Researcher: The starting design is a 92-residue minibinder against a YezG family immunity protein from Streptococcus, or possibly one domain of it.

Target: MSSTEQKIQEKIIEILKSVDQTIPVDWTEVYINIEMSEDGGGVFFDFKPKNSSSFHYSVLIPEDFNVDNKYVEKLLDEQFELGYELWKIFNDNDLPAWSSVVISYVNQKLSTNFDYASWGTSEFSPTDRRNFYKYKYLKLPPRSTQEKELFNEMEQFQKENN

Starting design: EEVEFEIEREFFFFKNGALIRVPVRVEMLDDGDIELYVELSDGEEFEVDADPDDPNVEFSEDEIKVTVETDDGTIILWVDLDDPDVWVKIED

Predicted complex (target, then binder):
């Protein structure tokens, strides 16, 4: 494993640990999405509590679990900063700049999926991208024929730009 | 009028080589009015009321998009009606 690959792996584990610290219950699945560009970005994740069949959205942790909002916000800030550091490792080592990454921990397996498509300059809104992520990773079905058609367009866009 | 839901998030922007954290608070009222509070790193605050009849407000099935012109650039807000959530972009 190269020094650069080792740094990337270590940063991904740091992100996962910060997410784990944010989740107030035992969990079995987590999907972490980090978007990054020269203009900024964002972070969110979804997780499945150990005794639940339902995913919880990171933004709603304070409401869903009666946890201090400022505590959660601070940790989400930390996760974005770690994601920025991950992105910087790529840039500092002449690797392609990704626009988003999904870090998954499911069935005790850590995996990553880097996306290089120019989502931020595309016609697809942040809401479209969140819904597409839920379809692709959380396996939530499209809510309508129109949404399925949109997801097909987004899959095509993603394929053409990766 | 009652607050139907409230969303607070922080966004990150790069300006002049620095990473800037921008807190954003969005309230949605039961009549559909949206109040946006954005605090910039220099302490400047502004409030925007989104009106359904405002040409800078675009409604769709699951999203409200608000565009605000400021002296420092254009602020674009997307409110996700399903999760709920908010996303903000600042363009020069």

How does it sit?

Modeller: All structures and outcomes here are computed predictions, not laboratory measurements. On the binder's first strand, Phe12 rests against target Asp77 and Phe80, and Phe14 against target Glu38 and Tyr84. On its last strand, Trp87 covers target Glu35, Gly41, Gly42 and Pro126. Binder Asp62, Asp82 and Asp83, all in loops, form salt bridges with basic target residues.

Researcher: What happens with E8D and W87M together?

Modeller: The modelled interaction gets weaker, and no reliable pose emerges. Binder Glu8 lies near the like-charged target Glu73, and aspartate keeps that charge. Methionine lacks the broad ring of binder Trp87, which may matter, but the two effects cannot be separated.

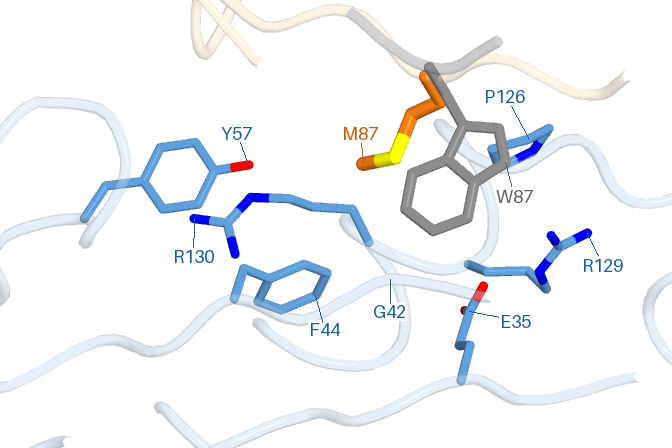
W87M is shown with target Glu35, Gly42, Phe44 and Pro126, with the old side chain gray, the new one orange and target residues blue. Each close-up shows one of several predicted models, with close polar atoms joined by dashes; the discussion ignores those that don't recur across predictions.

Researcher: And F12Y?

Modeller: This mutant is predicted to bind worse, with no dependable placement on the target. Binder Phe12 touches target Asp77 and Phe80 and makes a backbone hydrogen bond with target Gly41. Perhaps the added hydroxyl finds no room or partner there.

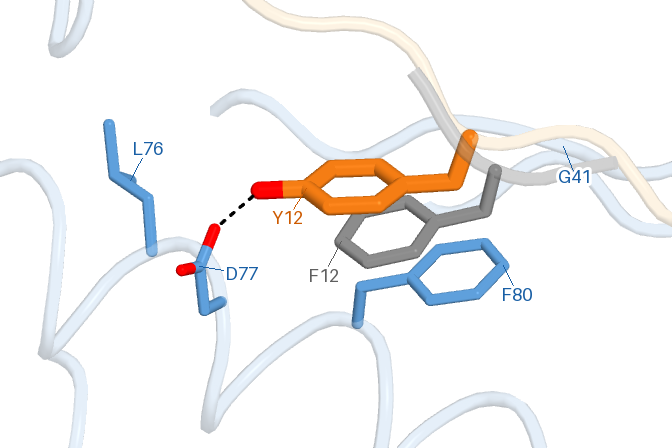
F12Y is shown with target Gly41, Leu76, Asp77 and Phe80.

Researcher: What about F12M at the same position?

Modeller: The predicted effect is positive, and this becomes the current lead. Binder Met12 still lies against target Asp77 and Phe80, without the Gly41 hydrogen bond, while binder Phe13 gains contact with target Gly40. A flexible, nonpolar side chain may settle against this helix more easily than a rigid ring.

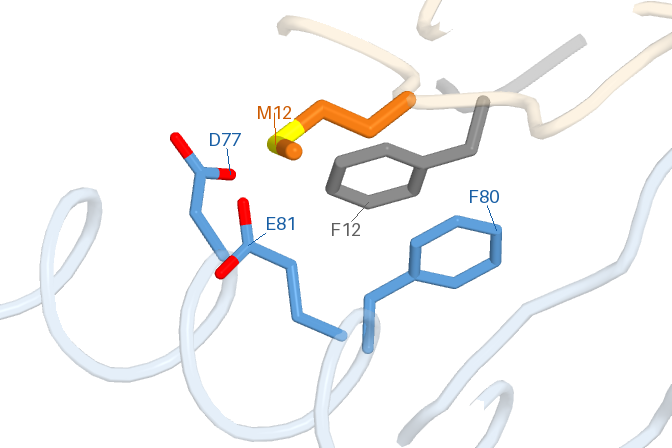
F12M is shown with target Asp77, Phe80 and Glu81.

Researcher: How does D62F fare?

Modeller: It is predicted to be tolerated, with no real gain, so the current lead stays. Binder Asp62 hydrogen-bonds to target Asn131 and pairs with Arg143, but sits near the like-charged Glu147. Phenylalanine instead leans on Arg143 and Glu147. New packing and less repulsion may offset the lost polar bonds.

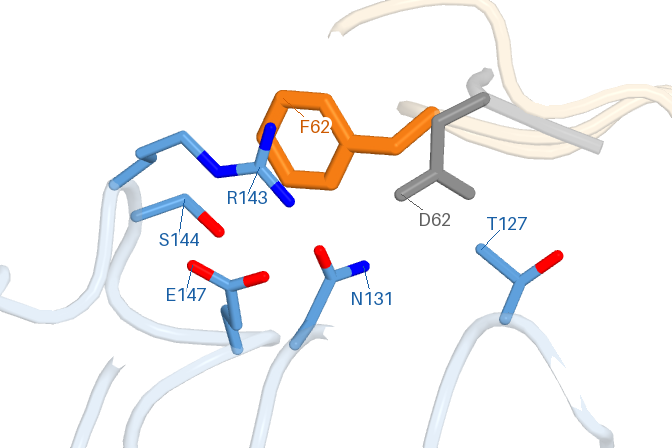
D62F is shown with target Asn131, Arg143 and Glu147.

Researcher: What do E10K and K89F do together?

Modeller: They make binding less likely, by the model. Binder position 10 trades repulsion from target Asp77 for a salt bridge with target Glu73. Binder position 89 gives up its hydrogen bond to the backbone of target Gly120 and meets target Pro126. That lost bond could outweigh the gains, though neither substitution is isolated.

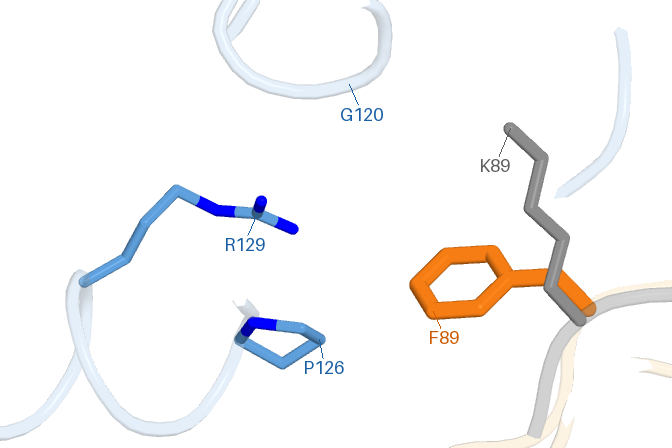
K89F is shown with target Gly120, Pro126 and Arg129.

Researcher: And the combination of D80E and P84Y?

Modeller: The modelled interaction gets much weaker, leaving no trustworthy pose. In the current lead, binder Asp80 touches target Thr127 and binder Pro84 touches target Leu60. Both replacements are larger, and tyrosine removes proline's restraint on the loop, so either crowding or a changed loop shape could be responsible.

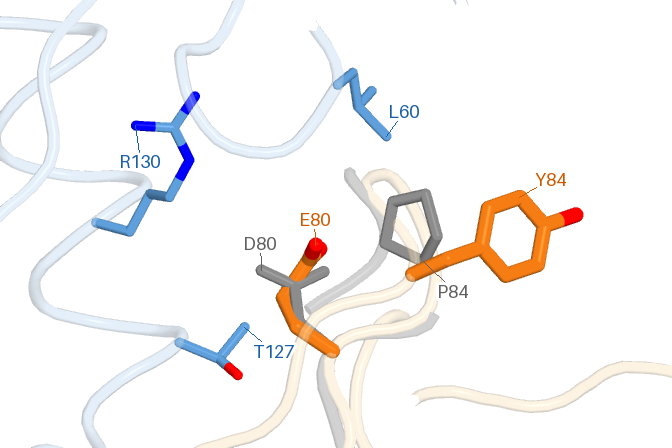
D80E and P84Y are shown with target Leu60, Thr127 and Arg130.

Researcher: What does W87L do on its own?

Modeller: It is predicted to be severely damaging, and the binder cannot be placed with confidence. Binder Trp87 spreads over target Glu35, Gly41, Gly42 and Pro126. Glycines leave the backbone exposed, a surface that a flat ring probably covers better than a short, branched leucine.

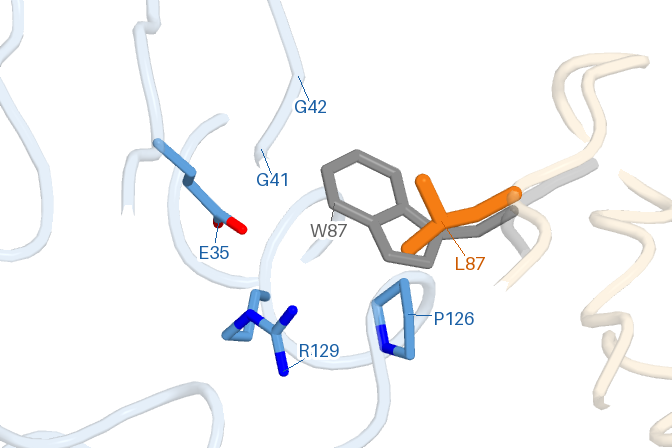
W87L is shown with target Glu35, Gly41, Gly42 and Pro126.

Researcher: What about L19P?

Modeller: This mutant is predicted to bind better and becomes the current lead, keeping F12M. Binder Leu19 only grazes target Glu81, and proline has no consistent target contact. Elsewhere, binder Asp62, Asp83 and Trp87 gain contacts with target Thr127, Tyr57 and Phe44, respectively. The effect seems indirect, perhaps through the shape of the second strand.

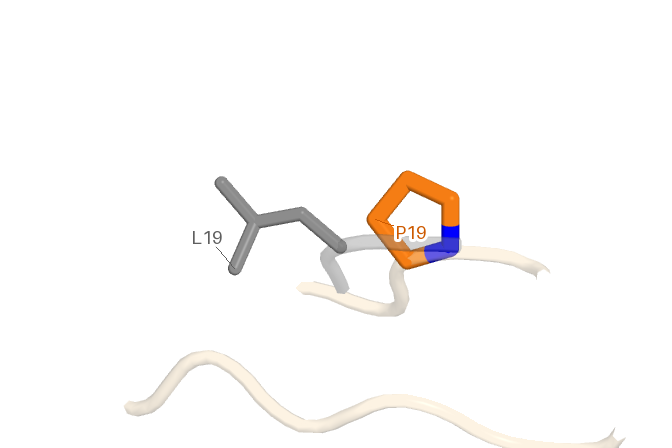
L19P is shown with the old binder laid onto the new pose and no target residue near enough to draw.

Researcher: How does K89Q compare?

Modeller: The predicted effect is strongly negative. Binder Lys89 lies against target Asp39 and hydrogen-bonds to the backbone of target Gly120, while glutamine holds neither contact. Lysine's reach and positive charge probably both help beside an acidic loop.

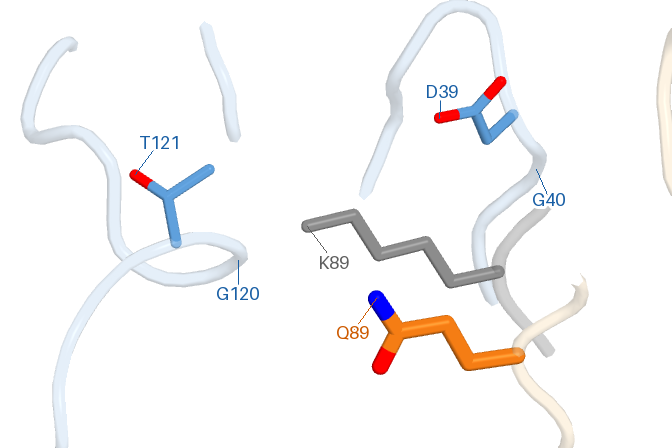
K89Q is shown with target Asp39, Gly40, Gly120 and Thr121.

Researcher: And F13L with D62E?

Modeller: Binding becomes far less likely, by the model. Binder Phe13 rests on target Asp39, Gly40 and Phe80, whereas leucine just brushes the target's 39–41 loop. Binder Glu62 leaves target Thr127 and pairs with Arg143, close to the like-charged Glu147. Lost packing at either position could contribute.

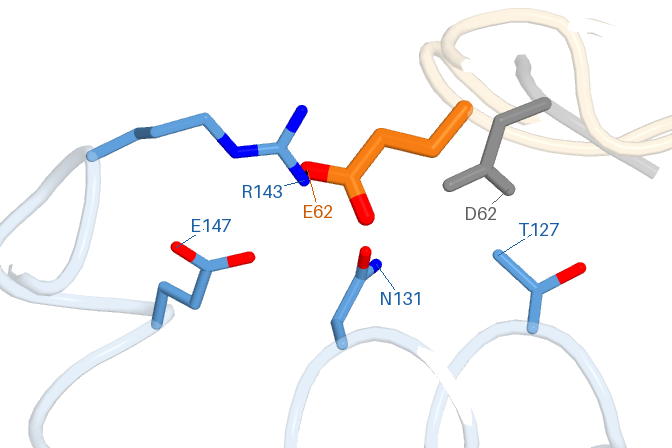
D62E is shown with target Thr127, Asn131, Arg143 and Glu147.

Researcher: What does D80N change?

Modeller: Predicted binding is about the same, and the current lead stays. Binder Asn80 touches target Thr127 just as aspartate does, although binder Trp87 loses target Phe44. The negative charge appears dispensable when the side chain keeps its size.

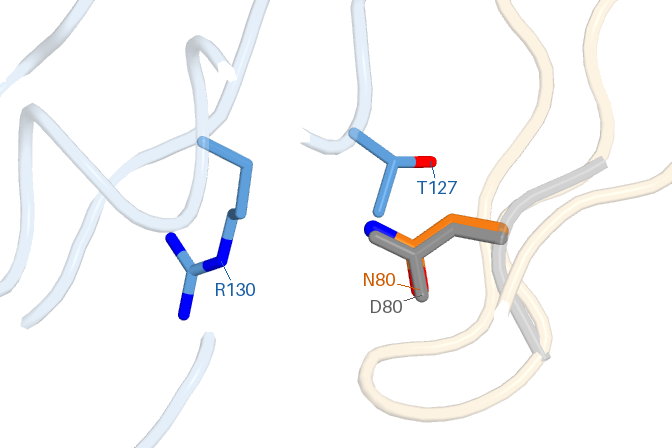
D80N is shown with target Thr127 and Arg130.

Researcher: What happens with F11T?

Modeller: The modelled interaction gets weaker. Binder Phe11 packs against target Phe80, while threonine makes no lasting contact, and binder Phe13 also loses target Asp39 and Gly40. The ring may both supply hydrophobic contact and help seat the strand.

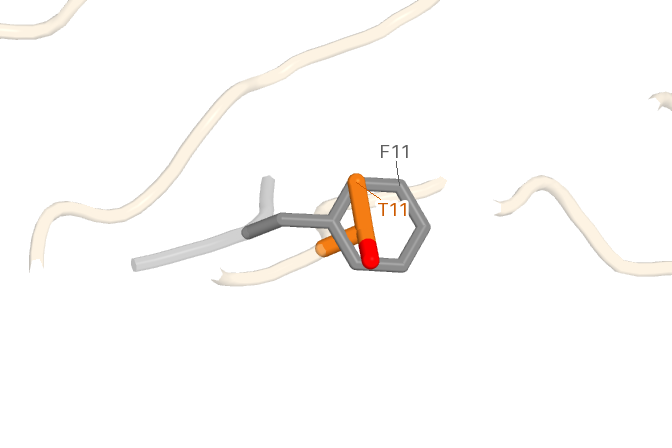
F11T is shown with the old binder laid onto the new pose and no target residue near enough to draw.

Researcher: What about F14T together with D85S?

Modeller: The pair is predicted to be advantageous, and both join the current lead. Binder Phe14 rests on target Tyr84. Threonine keeps that contact, adds target Phe80, and hydrogen-bonds to the target backbone from Ser37 to Gly40. Binder position 85 exchanges a hydrogen bond to target Tyr57 for contact with target Phe44. A small hydroxyl-bearing residue plausibly suits the exposed loop backbone, but the credit cannot be divided.

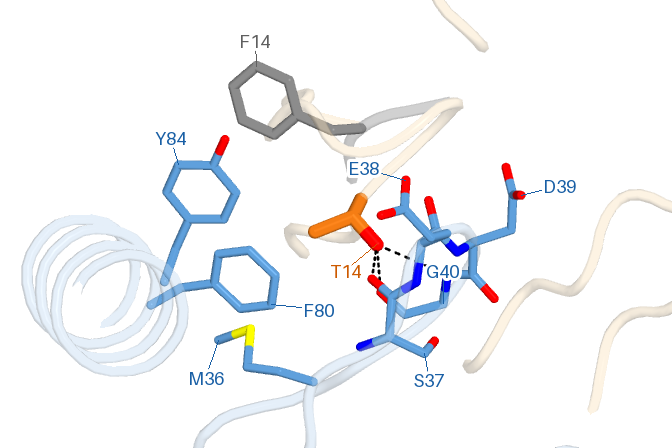
F14T is shown with the old binder laid onto the new pose, beside target Ser37 to Gly40, Phe80 and Tyr84.

Researcher: How does D83E do?

Modeller: This mutant is predicted to bind much worse. Like binder Asp83, glutamate touches target Tyr57 and forms salt bridges with target Arg130 and Lys134, but it no longer packs against Arg130. Binder Arg9, Phe11 and Asp62 also lose contacts, suggesting that the extra length shifts the binder.

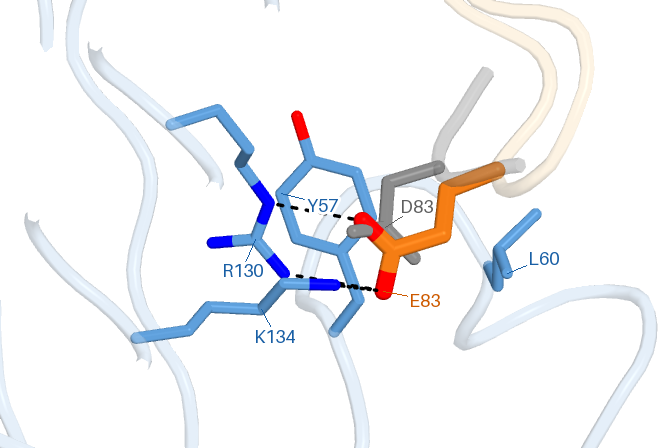
D83E is shown with target Tyr57, Arg130 and Lys134.

Researcher: And if D83E comes with W87Y?

Modeller: The predicted effect is negative against the current lead, though less so than for D83E alone. Binder Glu83 again keeps its salt bridges without packing against target Arg130. Compared with tryptophan, binder Tyr87 loses target Glu35, Gly42 and Phe44, but adds Gly40 and a hydrogen bond to the Gly41 backbone. That bond may partly compensate.

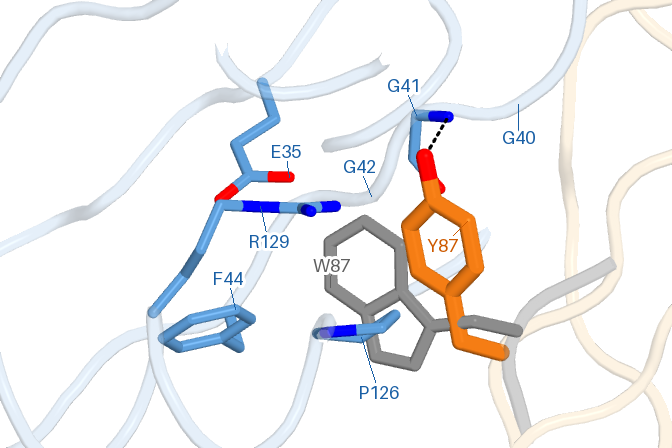
W87Y is shown with target Glu35, Gly40, Gly41, Phe44 and Pro126.

Researcher: What does P84G do?

Modeller: The modelled interaction gets far weaker. Binder Pro84 nestles against target Tyr57 and Leu60, and its backbone hydrogen-bonds to Tyr57. Glycine makes only glancing contact with target Val59. Removing the ring probably costs both packing and loop rigidity.

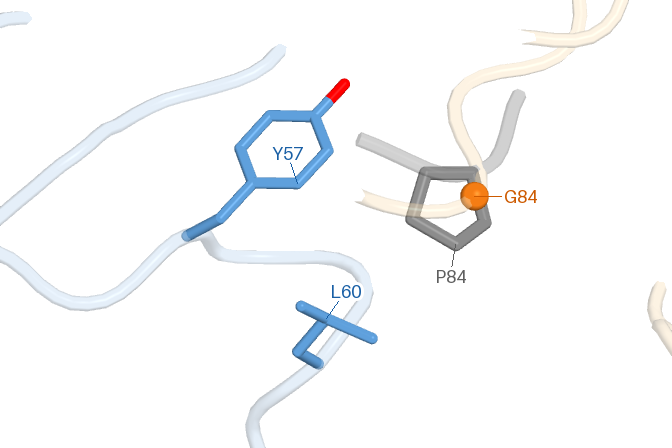
P84G is shown with target Tyr57 and Leu60.

Researcher: What about D80N combined with W87Y?

Modeller: Together they are predicted to be tolerated, leaving the current lead in place. Binder Asn80 has only light contact with target Thr127 and Arg130, where aspartate packs against Thr127. Binder Tyr87 covers target Gly40, Gly41 and Pro126 and bonds to the Gly41 backbone, perhaps balancing the lost packing.

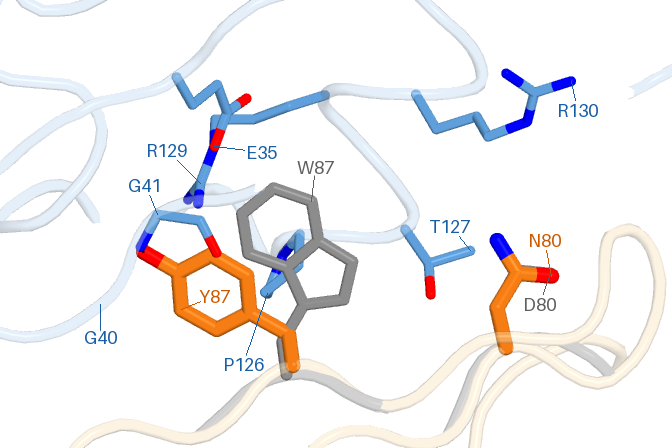
W87Y and D80N are shown with target Gly40, Gly41, Pro126, Thr127 and Arg130.

Researcher: And W87Y alone?

Modeller: Predicted binding is essentially unchanged, so it is not carried forward. Binder Tyr87 again swaps tryptophan's contacts with target Glu35, Gly42 and Phe44 for Gly40 and the Gly41 hydrogen bond. Given the leucine result, a flat aromatic ring seems to be what this position needs.

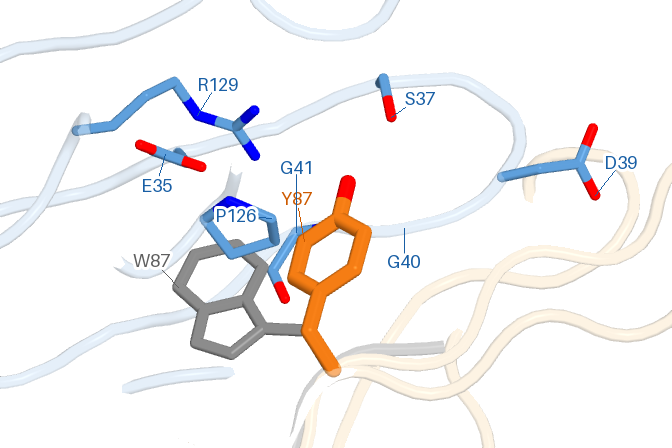
W87Y is shown with target Glu35, Gly40, Gly41 and Pro126.

Researcher: Which design comes out best overall?

Modeller: The one carrying F12M, L19P, F14T and D85S. It is predicted to bind far better than the starting design, with a confidently modelled interface in which binder Pro19 now touches target Phe80 and Tyr84.

Final design: EEVEFEIEREFMFTKNGAPIRVPVRVEMLDDGDIELYVELSDGEEFEVDADPDDPNVEFSEDEIKVTVETDDGTIILWVDLDDPSVWVKIED

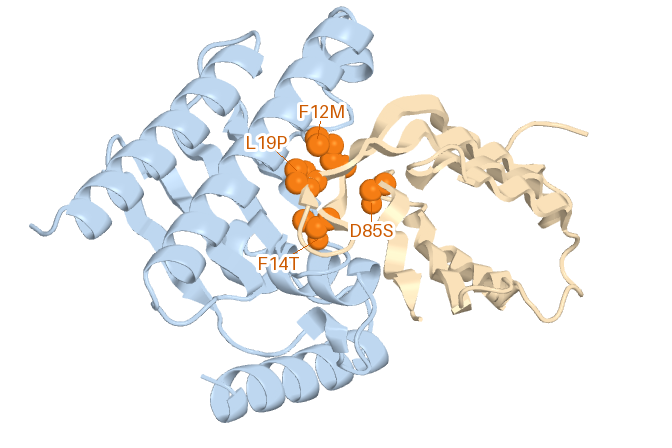
The final complex is shown with the target pale blue, the binder pale orange and the side chains that differ from the start as orange spheres.

Researcher: So what does this target want from a binder?

Modeller: Along the binder's first strand, the predictions favor a large hydrophobic residue at 11 and a flexible, nonpolar methionine at 12, against the target helix bearing Phe80. They also favor threonine at 14, bonding to the target's 37–40 loop, though only as assessed alongside serine at 85. Proline suits binder position 19.

Across the rest of the binder, they favor a short acidic side chain at 83 for target Arg130 and Lys134, proline at 84 against target Tyr57 and Leu60, tryptophan or tyrosine at 87 over target Gly41 and Pro126, and lysine at 89 reaching target Gly120. Binder positions 62 and 80 allow some latitude, accepting phenylalanine and asparagine, respectively.

The predictions argue against threonine at binder position 11, tyrosine at 12, glutamate at 83, glycine at 84, leucine at 87 and glutamine at 89. Keeping a charge or adding a salt bridge is not enough in these models, where side-chain length and shape appear to matter too.